# Mutating a minibinder against a STAS/SEC14 domain-containing protein

The target was a STAS/SEC14 domain-containing protein from Comamonadaceae.

Target sequence: MFSVGISRASHLLLICTGAPRFNDFMALVDLAAALSRREGWTRILVDCVSVPATFDPDELVSIGQYAGATLGGTRVAIVVPDEKRYDATRSAANSAGGRLRYFTNHLDAAHWLM

Starting binder sequence: MKKKKFKNSRLYFVFKLVVKILNTLPPDIPWKVHVEDDGNKARIKIFTSKGKKLLKKFRNLDGGIKVYIYQADGFLYIEFSN

Computed backbone of the complex, before any changes:
Amino acid sequence: MFSVGISRASHLLLICTGAPRFNDFMALVDLAAALSRREGWTRILVDCVSVPATFDPDELVSIGQYAGATLGGTRVAIVVPDEKRYDATRSAANSAGGRLRYFTNHLDAAHWLM
Amino acid sequence: MKKKKFKNSRLYFVFKLVVKILNTLPPDIPWKVHVEDDGNKARIKIFTSKGKKLLKKFRNLDGGIKVYIYQADGFLYIEFSN
């Protein structure tokens, strides 16, 4: 089971729950990009606190590379239980031209997007 | 970079449909979307005051996807099976 709640405020908000497959999360990157273009937003918050850490290291790097290349300079704040598990993802995203940061709580993420 | 094989997944198709539907709404119309996939089927819930308009427009989706679309309490519900 994987679920995504999609809404807008001052930024695009994606609330994810459950266990996505690798391909589902890659597809989510395209969704985020398409919605950001539609809304003219440069700020996205992805809340993954309730998403278990199931991707292996090469999948995490691939997700980072694709997100960075696809979202570019759009600020992407990602909320997870343990941000240290995603250092390689963040590094890969930034090397691909992206602007991603990881947070362990929603408030810090929202403040960074302000 | 991983190749674009993820574009064969059910959720990729579902997300593309979400974007297509939202692109028909005027930019000032509020909306929320919820997507869930249980491994066998996916469901889209679109919360909007324009449910009747969207229902008329998307009632006859093709492509072998069984679509059940209904409106309740000002919300549009779209359910996909298969």

Every structure and binding outcome described here came from computation rather than experiment.

## Step 1: M1H/F13I/G74N

The binder's N-terminal M1 rested against target Y66, while F13 in its second helix and G74 in a loop made no lasting contact. The verdict on M1H/F13I/G74N was a predicted gain over the starting design, and all three mutations were carried forward in the running best.

None of the new residues engaged the target consistently, although binder E36 now met target M1. These contacts did not explain the gain.

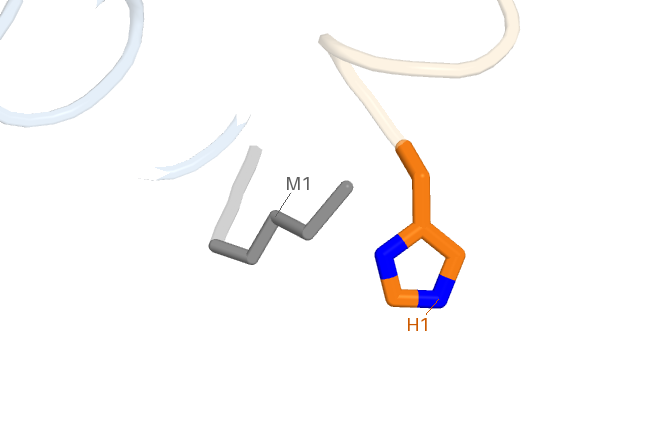
M1H, with the old binder overlaid on the new pose, the old side chain gray and the new orange; target residues, blue in close-ups, were too distant to draw. These views use one predicted model apiece and draw its polar contacts as dashes; the text counts only contacts that most of the models share.

## Step 2: F15Y/E36F/D38E

Binder F15, in the second helix, lay against the target's helical A27, L28 and L31. Binder E36, in the first strand, and D38, in the following loop, both touched target M1. Compared with the running best, the binder carrying F15Y/E36F/D38E showed little change in predicted affinity and was set aside.

Y15 kept the hydrophobic contacts and added target V4, suggesting room for a hydroxyl on the ring. F36 only grazed the target. E38 gained a backbone hydrogen bond with target F2 but approached the like charge of target D24, effects that may have cancelled.

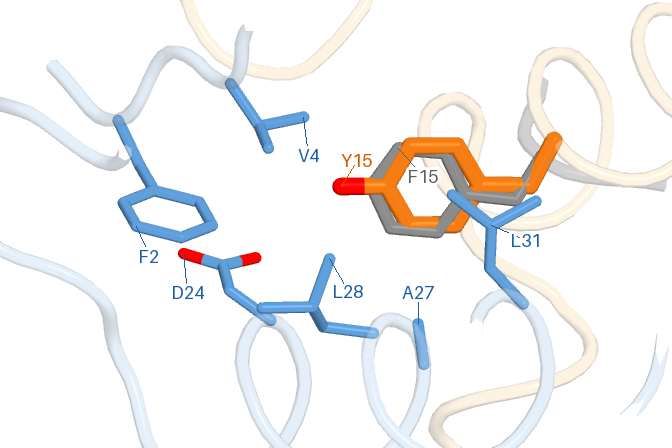
F15Y among target F2, V4, D24, A27, L28 and L31.

## Step 3: L11M/F15W/L25V

Binder L11 contacted target F2 and D24, one helical turn from F15 and its hydrophobic patch. The backbone of binder loop residue L25 hydrogen-bonded to target R38. The L11M/F15W/L25V variant was predicted to associate less readily than the running best and was discarded.

M11 lost target D24, W15 reached target V4 as well as the original patch, and V25 preserved the backbone bond. The bulkier indole or the more flexible methionine may have fitted less well, but their effects were not separated.

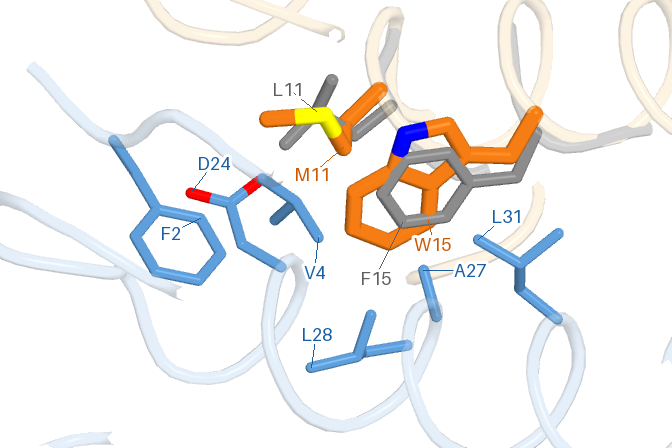
F15W and L11M with target F2, V4, D24, A27, L28 and L31.

## Step 4: F6W/Y12F/E36Q

F6, in the binder's first helix, spread across target N23, M26, A27, D30 and Y66. Y12, in its second helix, touched target A27 and D30, and binder E36 touched target M1. The F6W/Y12F/E36Q variant and the running best were predicted to bind about equally, so the running best stood.

W6 covered the same surface and hydrogen-bonded to target D30, while F12 and Q36 kept their predecessors' partners. Neither the tyrosine hydroxyl nor the glutamate charge appeared essential.

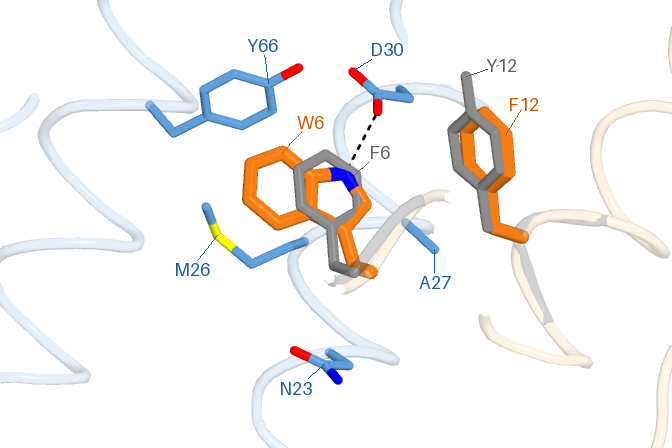
F6W and Y12F beside target N23, M26, A27, D30 and Y66.

## Step 5: K2D/K3E/F15D

In the binder's N-terminal loop, K2 brushed target N23 and K3 leaned on target M26. Binder F15 covered target A27, L28 and L31. When introduced into this binder, K2D/K3E/F15D severely impaired predicted binding and was rejected.

D2 and E3 made little or no contact, and D15 retained only target L31. Binder L11, V19 and L22 also lost packing. A carboxylate is costly to strip of water against a nonpolar surface, making F15D a plausible cause, though the two charge reversals could have contributed.

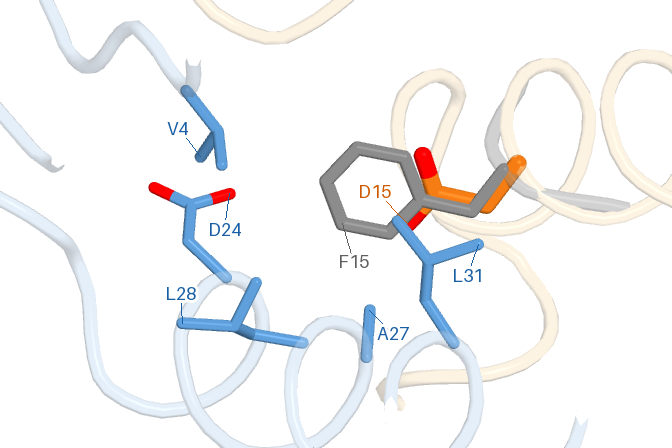
F15D with target V4, D24, A27, L28 and L31.

## Step 6: F6N/E36D

Binder F6 had its broad footprint around target M26 and A27, and binder E36 lay against target M1. The predicted verdict on F6N/E36D was neutral, and neither mutation was kept.

N6 merely skimmed target N23, D36 shifted to target S3, and binder S9 gained a hydrogen bond to target D24. Either the ring contributed less than its footprint suggested, or the new contacts compensated.

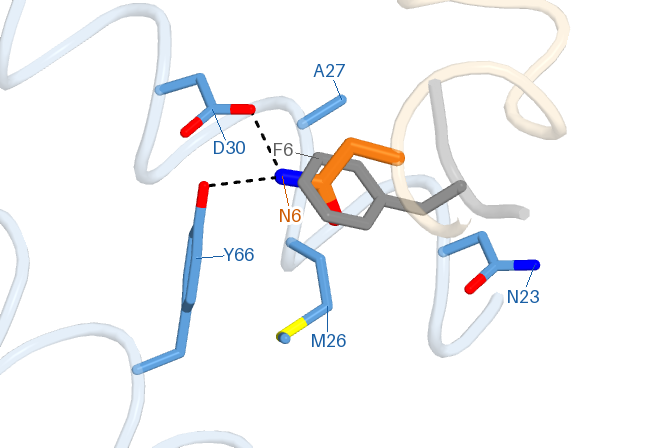
F6N near target N23, M26, A27, D30 and Y66.

## Step 7: F6D/F15Y/L25V

The binder's F6 and F15 rings both touched target A27 and its neighbours, while its L25 backbone bonded to target R38. Relative to the running best, the binder carrying F6D/F15Y/L25V showed essentially unchanged computed affinity and was not adopted.

D6 traded the ring's packing for a backbone hydrogen bond to target N23, and binder K3 formed a salt bridge with target E59. Y15 and V25 preserved the old contacts, which probably helped explain the tolerance and made L25V a less likely cause of the loss in step 3.

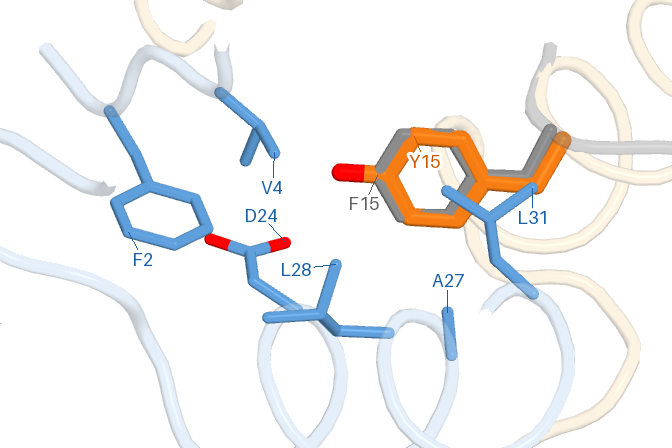
F15Y alongside target F2, V4, D24, A27, L28 and L31.

## Step 8: F15I/V19M

On successive turns of the binder's second helix, F15 met target A27, L28 and L31, and V19 met target A34 and L35. The F15I/V19M variant was modelled as associating less readily than the running best and was dropped.

I15 no longer reached target L28, whereas M19 added target L31. A branched aliphatic side chain may have been a poor substitute for a flat ring, or the longer methionine may have crowded the interface.

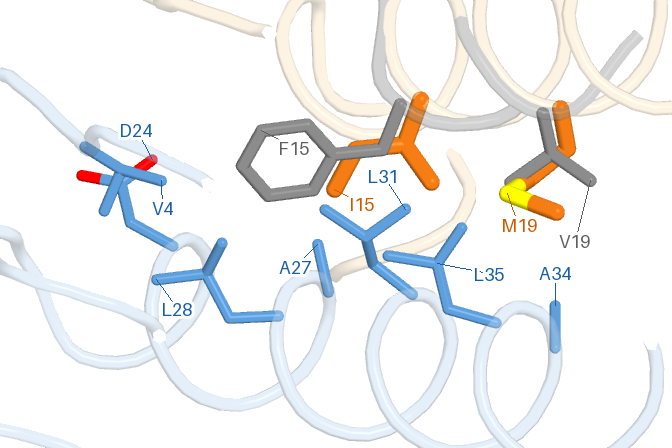
F15I and V19M with target V4, D24, A27, L28, L31, A34 and L35.

## Step 9: F6K/S9A/I29V

Binder F6 covered the patch around target M26. In the binder's loops, S9 grazed target N23 and I29 made a backbone hydrogen bond to target R8. Set against the running best, the F6K/S9A/I29V variant was expected to bind about the same, and it was not retained.

K6 still touched target N23 and M26, plausibly through its aliphatic stem, while A9 and V29 made only glancing contact. Position 6 again seemed not to need a ring.

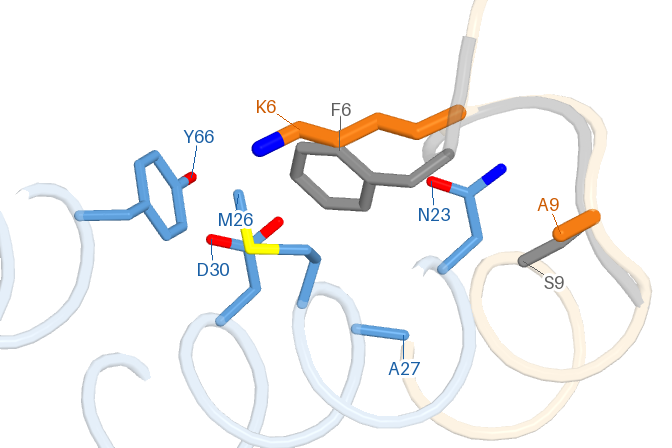
F6K and S9A beside target N23, M26, A27, D30 and Y66.

## Step 10: F15M/L25A/E36M

Binder F15 occupied the patch around target L28, the L25 backbone engaged target R38, and E36 touched target M1. Introducing F15M/L25A/E36M greatly weakened predicted binding, and the variant was discarded.

M15 kept the same partners, A25 kept the backbone bond, and M36 added target S3, although binder V19 lost target L35. Such modest changes did not account for so large a loss. Methionine may have lacked the ring's rigid shape, or alanine may have left the binder's loop poorly supported.

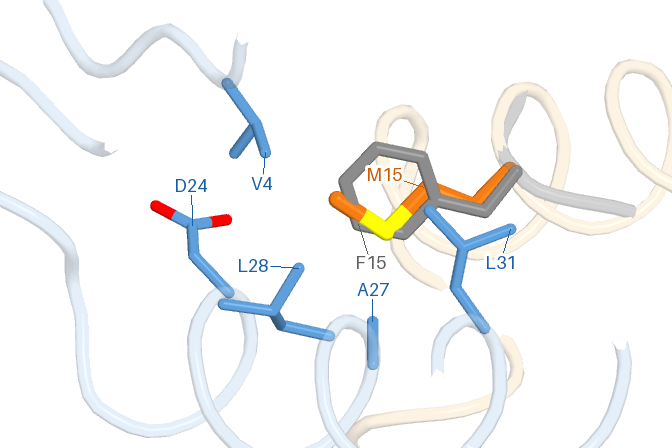
F15M among target V4, D24, A27, L28 and L31.

## Step 11: F6H/I29V/H34L

Binder F6 contacted the patch that included target D30, I29 bonded through its backbone to target R8, and first-strand H34 skimmed target S3, V4 and G5. For F6H/I29V/H34L the computed verdict was neutral, leaving the running best in place.

H6 retained the footprint and hydrogen-bonded to target D30, V29 kept the backbone bond, and L34 stayed peripheral. The added hydrogen bond may have done little more than replace one to water.

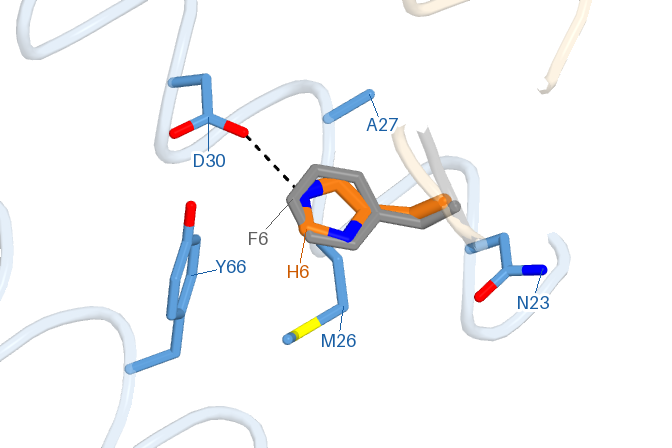
F6H with target N23, M26, A27, D30 and Y66.

## Step 12: K5R/Y12W/K32E

K5 in the binder's first helix brushed target N23, Y12 lay against target A27 and D30, and K32 in its first strand touched target S7. In comparison to the running best, the binder carrying K5R/Y12W/K32E showed no clear change in predicted affinity and was set aside.

R5 made no lasting contact, W12 kept target A27 and hydrogen-bonded to D30, and E32 only grazed target I6 and S7. Binder I29 and W31 lost their contacts with target R8, so gains and losses may have balanced.

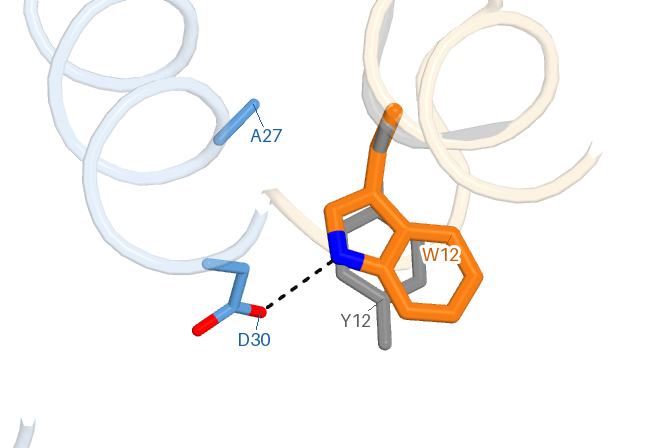
Y12W next to target A27 and D30.

## Step 13: F6W/P26K

Binder F6 sat on the target surface spanning N23 to D30 and Y66, while binder loop residue P26 lightly touched target R38. The F6W/P26K variant was predicted to associate about as readily as the running best and was not kept.

W6 again hydrogen-bonded to target D30 without evident benefit. K26 remained at the fringe of target R38, probably too little engaged to matter.

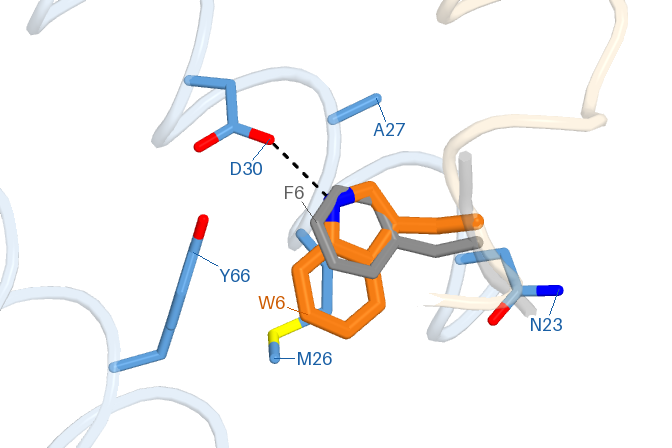
F6W beside target N23, M26, A27, D30 and Y66.

## Step 14: F6N/V19T

Binder F6 covered target M26, A27 and their neighbours, and binder V19 nestled against target A34 and L35. The F6N/V19T variant and the running best were computed to bind similarly, so nothing was carried forward.

N6 gave up nearly all the ring's contacts, and binder S9 again hydrogen-bonded to target D24. T19 held target A34 but lost L35. Threonine's resemblance to valine in size and branching may have made its polarity tolerable.

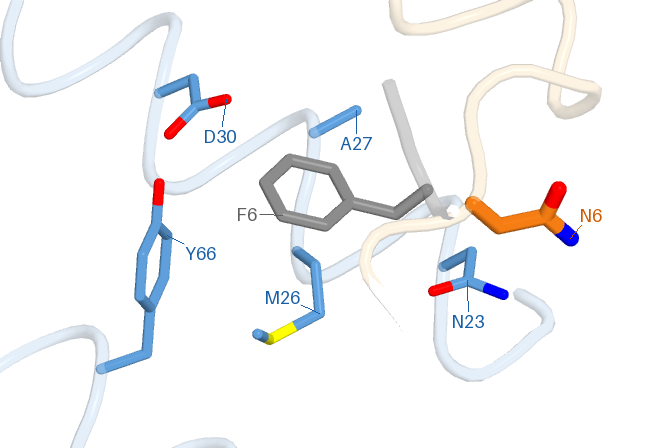
F6N with target N23, M26, A27, D30 and Y66.

## Step 15: N23Y/H34L

Binder N23, late in the second helix, hydrogen-bonded to target R38, and binder H34 skimmed the target strand from S3 to G5. When introduced into this binder, N23Y/H34L had no appreciable effect on modelled binding and was not adopted.

Y23 lay against target R38 and hydrogen-bonded to the backbone of target A34, while L34 remained marginal. One polar contact had apparently been exchanged for another of similar worth.

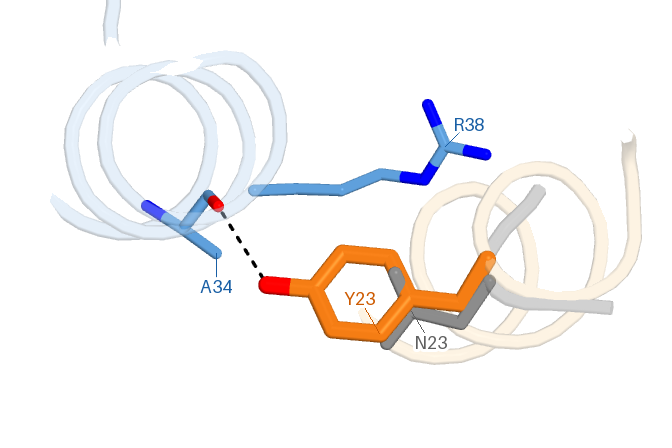
N23Y near target A34 and R38.

## Step 16: P27K/D37N

Binder loop residue P27 made a backbone hydrogen bond to target R8. At the end of the binder's first strand, D37 paired backbone to backbone with target F2. The verdict on P27K/D37N was a predicted gain, and both mutations entered the running best.

Both bonds persisted, and K27 added a hydrogen bond to the backbone of target R38. That bond may have secured the loop, while N37 may have eased repulsion from acidic target residues such as D24. Neither mutation was tested alone.

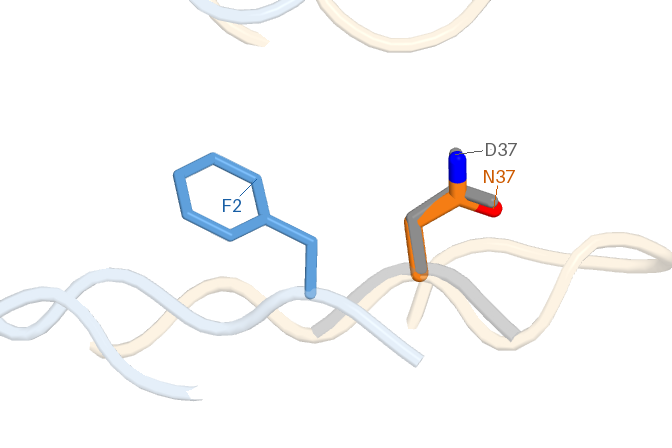
D37N beside target F2.

## Step 17: L11H/K32E

Binder L11 rested against target F2 and D24, and binder K32 touched target S7. Compared with the new running best, the binder carrying L11H/K32E showed a large loss of predicted affinity and was rejected.

H11 kept both partners and even hydrogen-bonded to target D24, while E32 made only slight contact. However, binder N37 lost its backbone pairing with target F2, and binder V19 lost target L35. Because K32E had been tolerated in step 12, albeit with other mutations, the likelier cause was a polar ring disturbing the fit beside target F2.

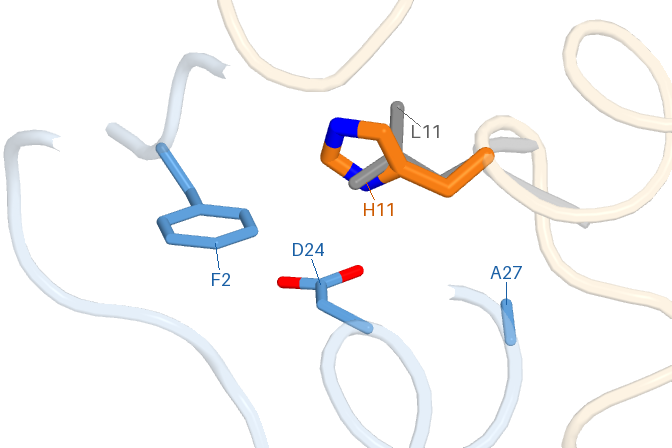
L11H with target F2, D24 and A27.

## The resulting design

The best design overall carried M1H/F13I/G74N from step 1 and P27K/D37N from step 16. It was predicted to bind better than the starting binder, and its interface was modelled with confidence.

Final sequence: HKKKKFKNSRLYIVFKLVVKILNTLPKDIPWKVHVENDGNKARIKIFTSKGKKLLKKFRNLDGGIKVYIYQADNFLYIEFSN

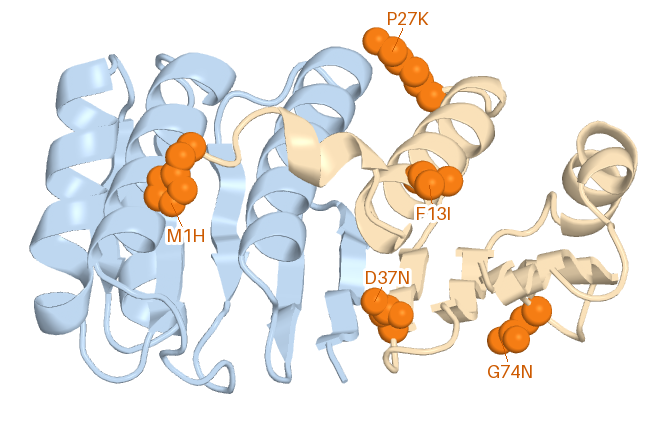
The final complex, with the target pale blue, the binder pale orange and the side chains that differ from the start as orange spheres.

## What this target wants from a binder

The predictions favored a hydrophobic helical face, with binder L11 against target F2, F15 against target A27, L28 and L31, and V19 against target A34 and L35. Position 15 appeared to need phenylalanine or tyrosine, since every variant with tryptophan, isoleucine, methionine or aspartate there fared worse, though always alongside other mutations. With the same caveat, leucine was preferred at 11, and a small branched residue, valine or threonine, at 19.

Backbone hydrogen bonds carried much of the remaining interface. Binder V33, V35 and N37 paired with target I6, V4 and F2, while the backbones of binder L22, L25, K27 and I29 engaged target R38 or R8, and binder W31 lay against target I6 and R8. Lysine at 27 and neutral asparagine at 37 were favored as a pair.

Binder position 6 accepted aromatic, polar and charged residues despite its broad footprint, position 12 accepted each aromatic tried, and extra hydrogen bonds to target D30 brought no predicted gain. The changes to avoid, according to the predictions, were removing or enlarging the six-membered ring at 15, placing a polar ring at 11, and disturbing the strand pairing beside target F2.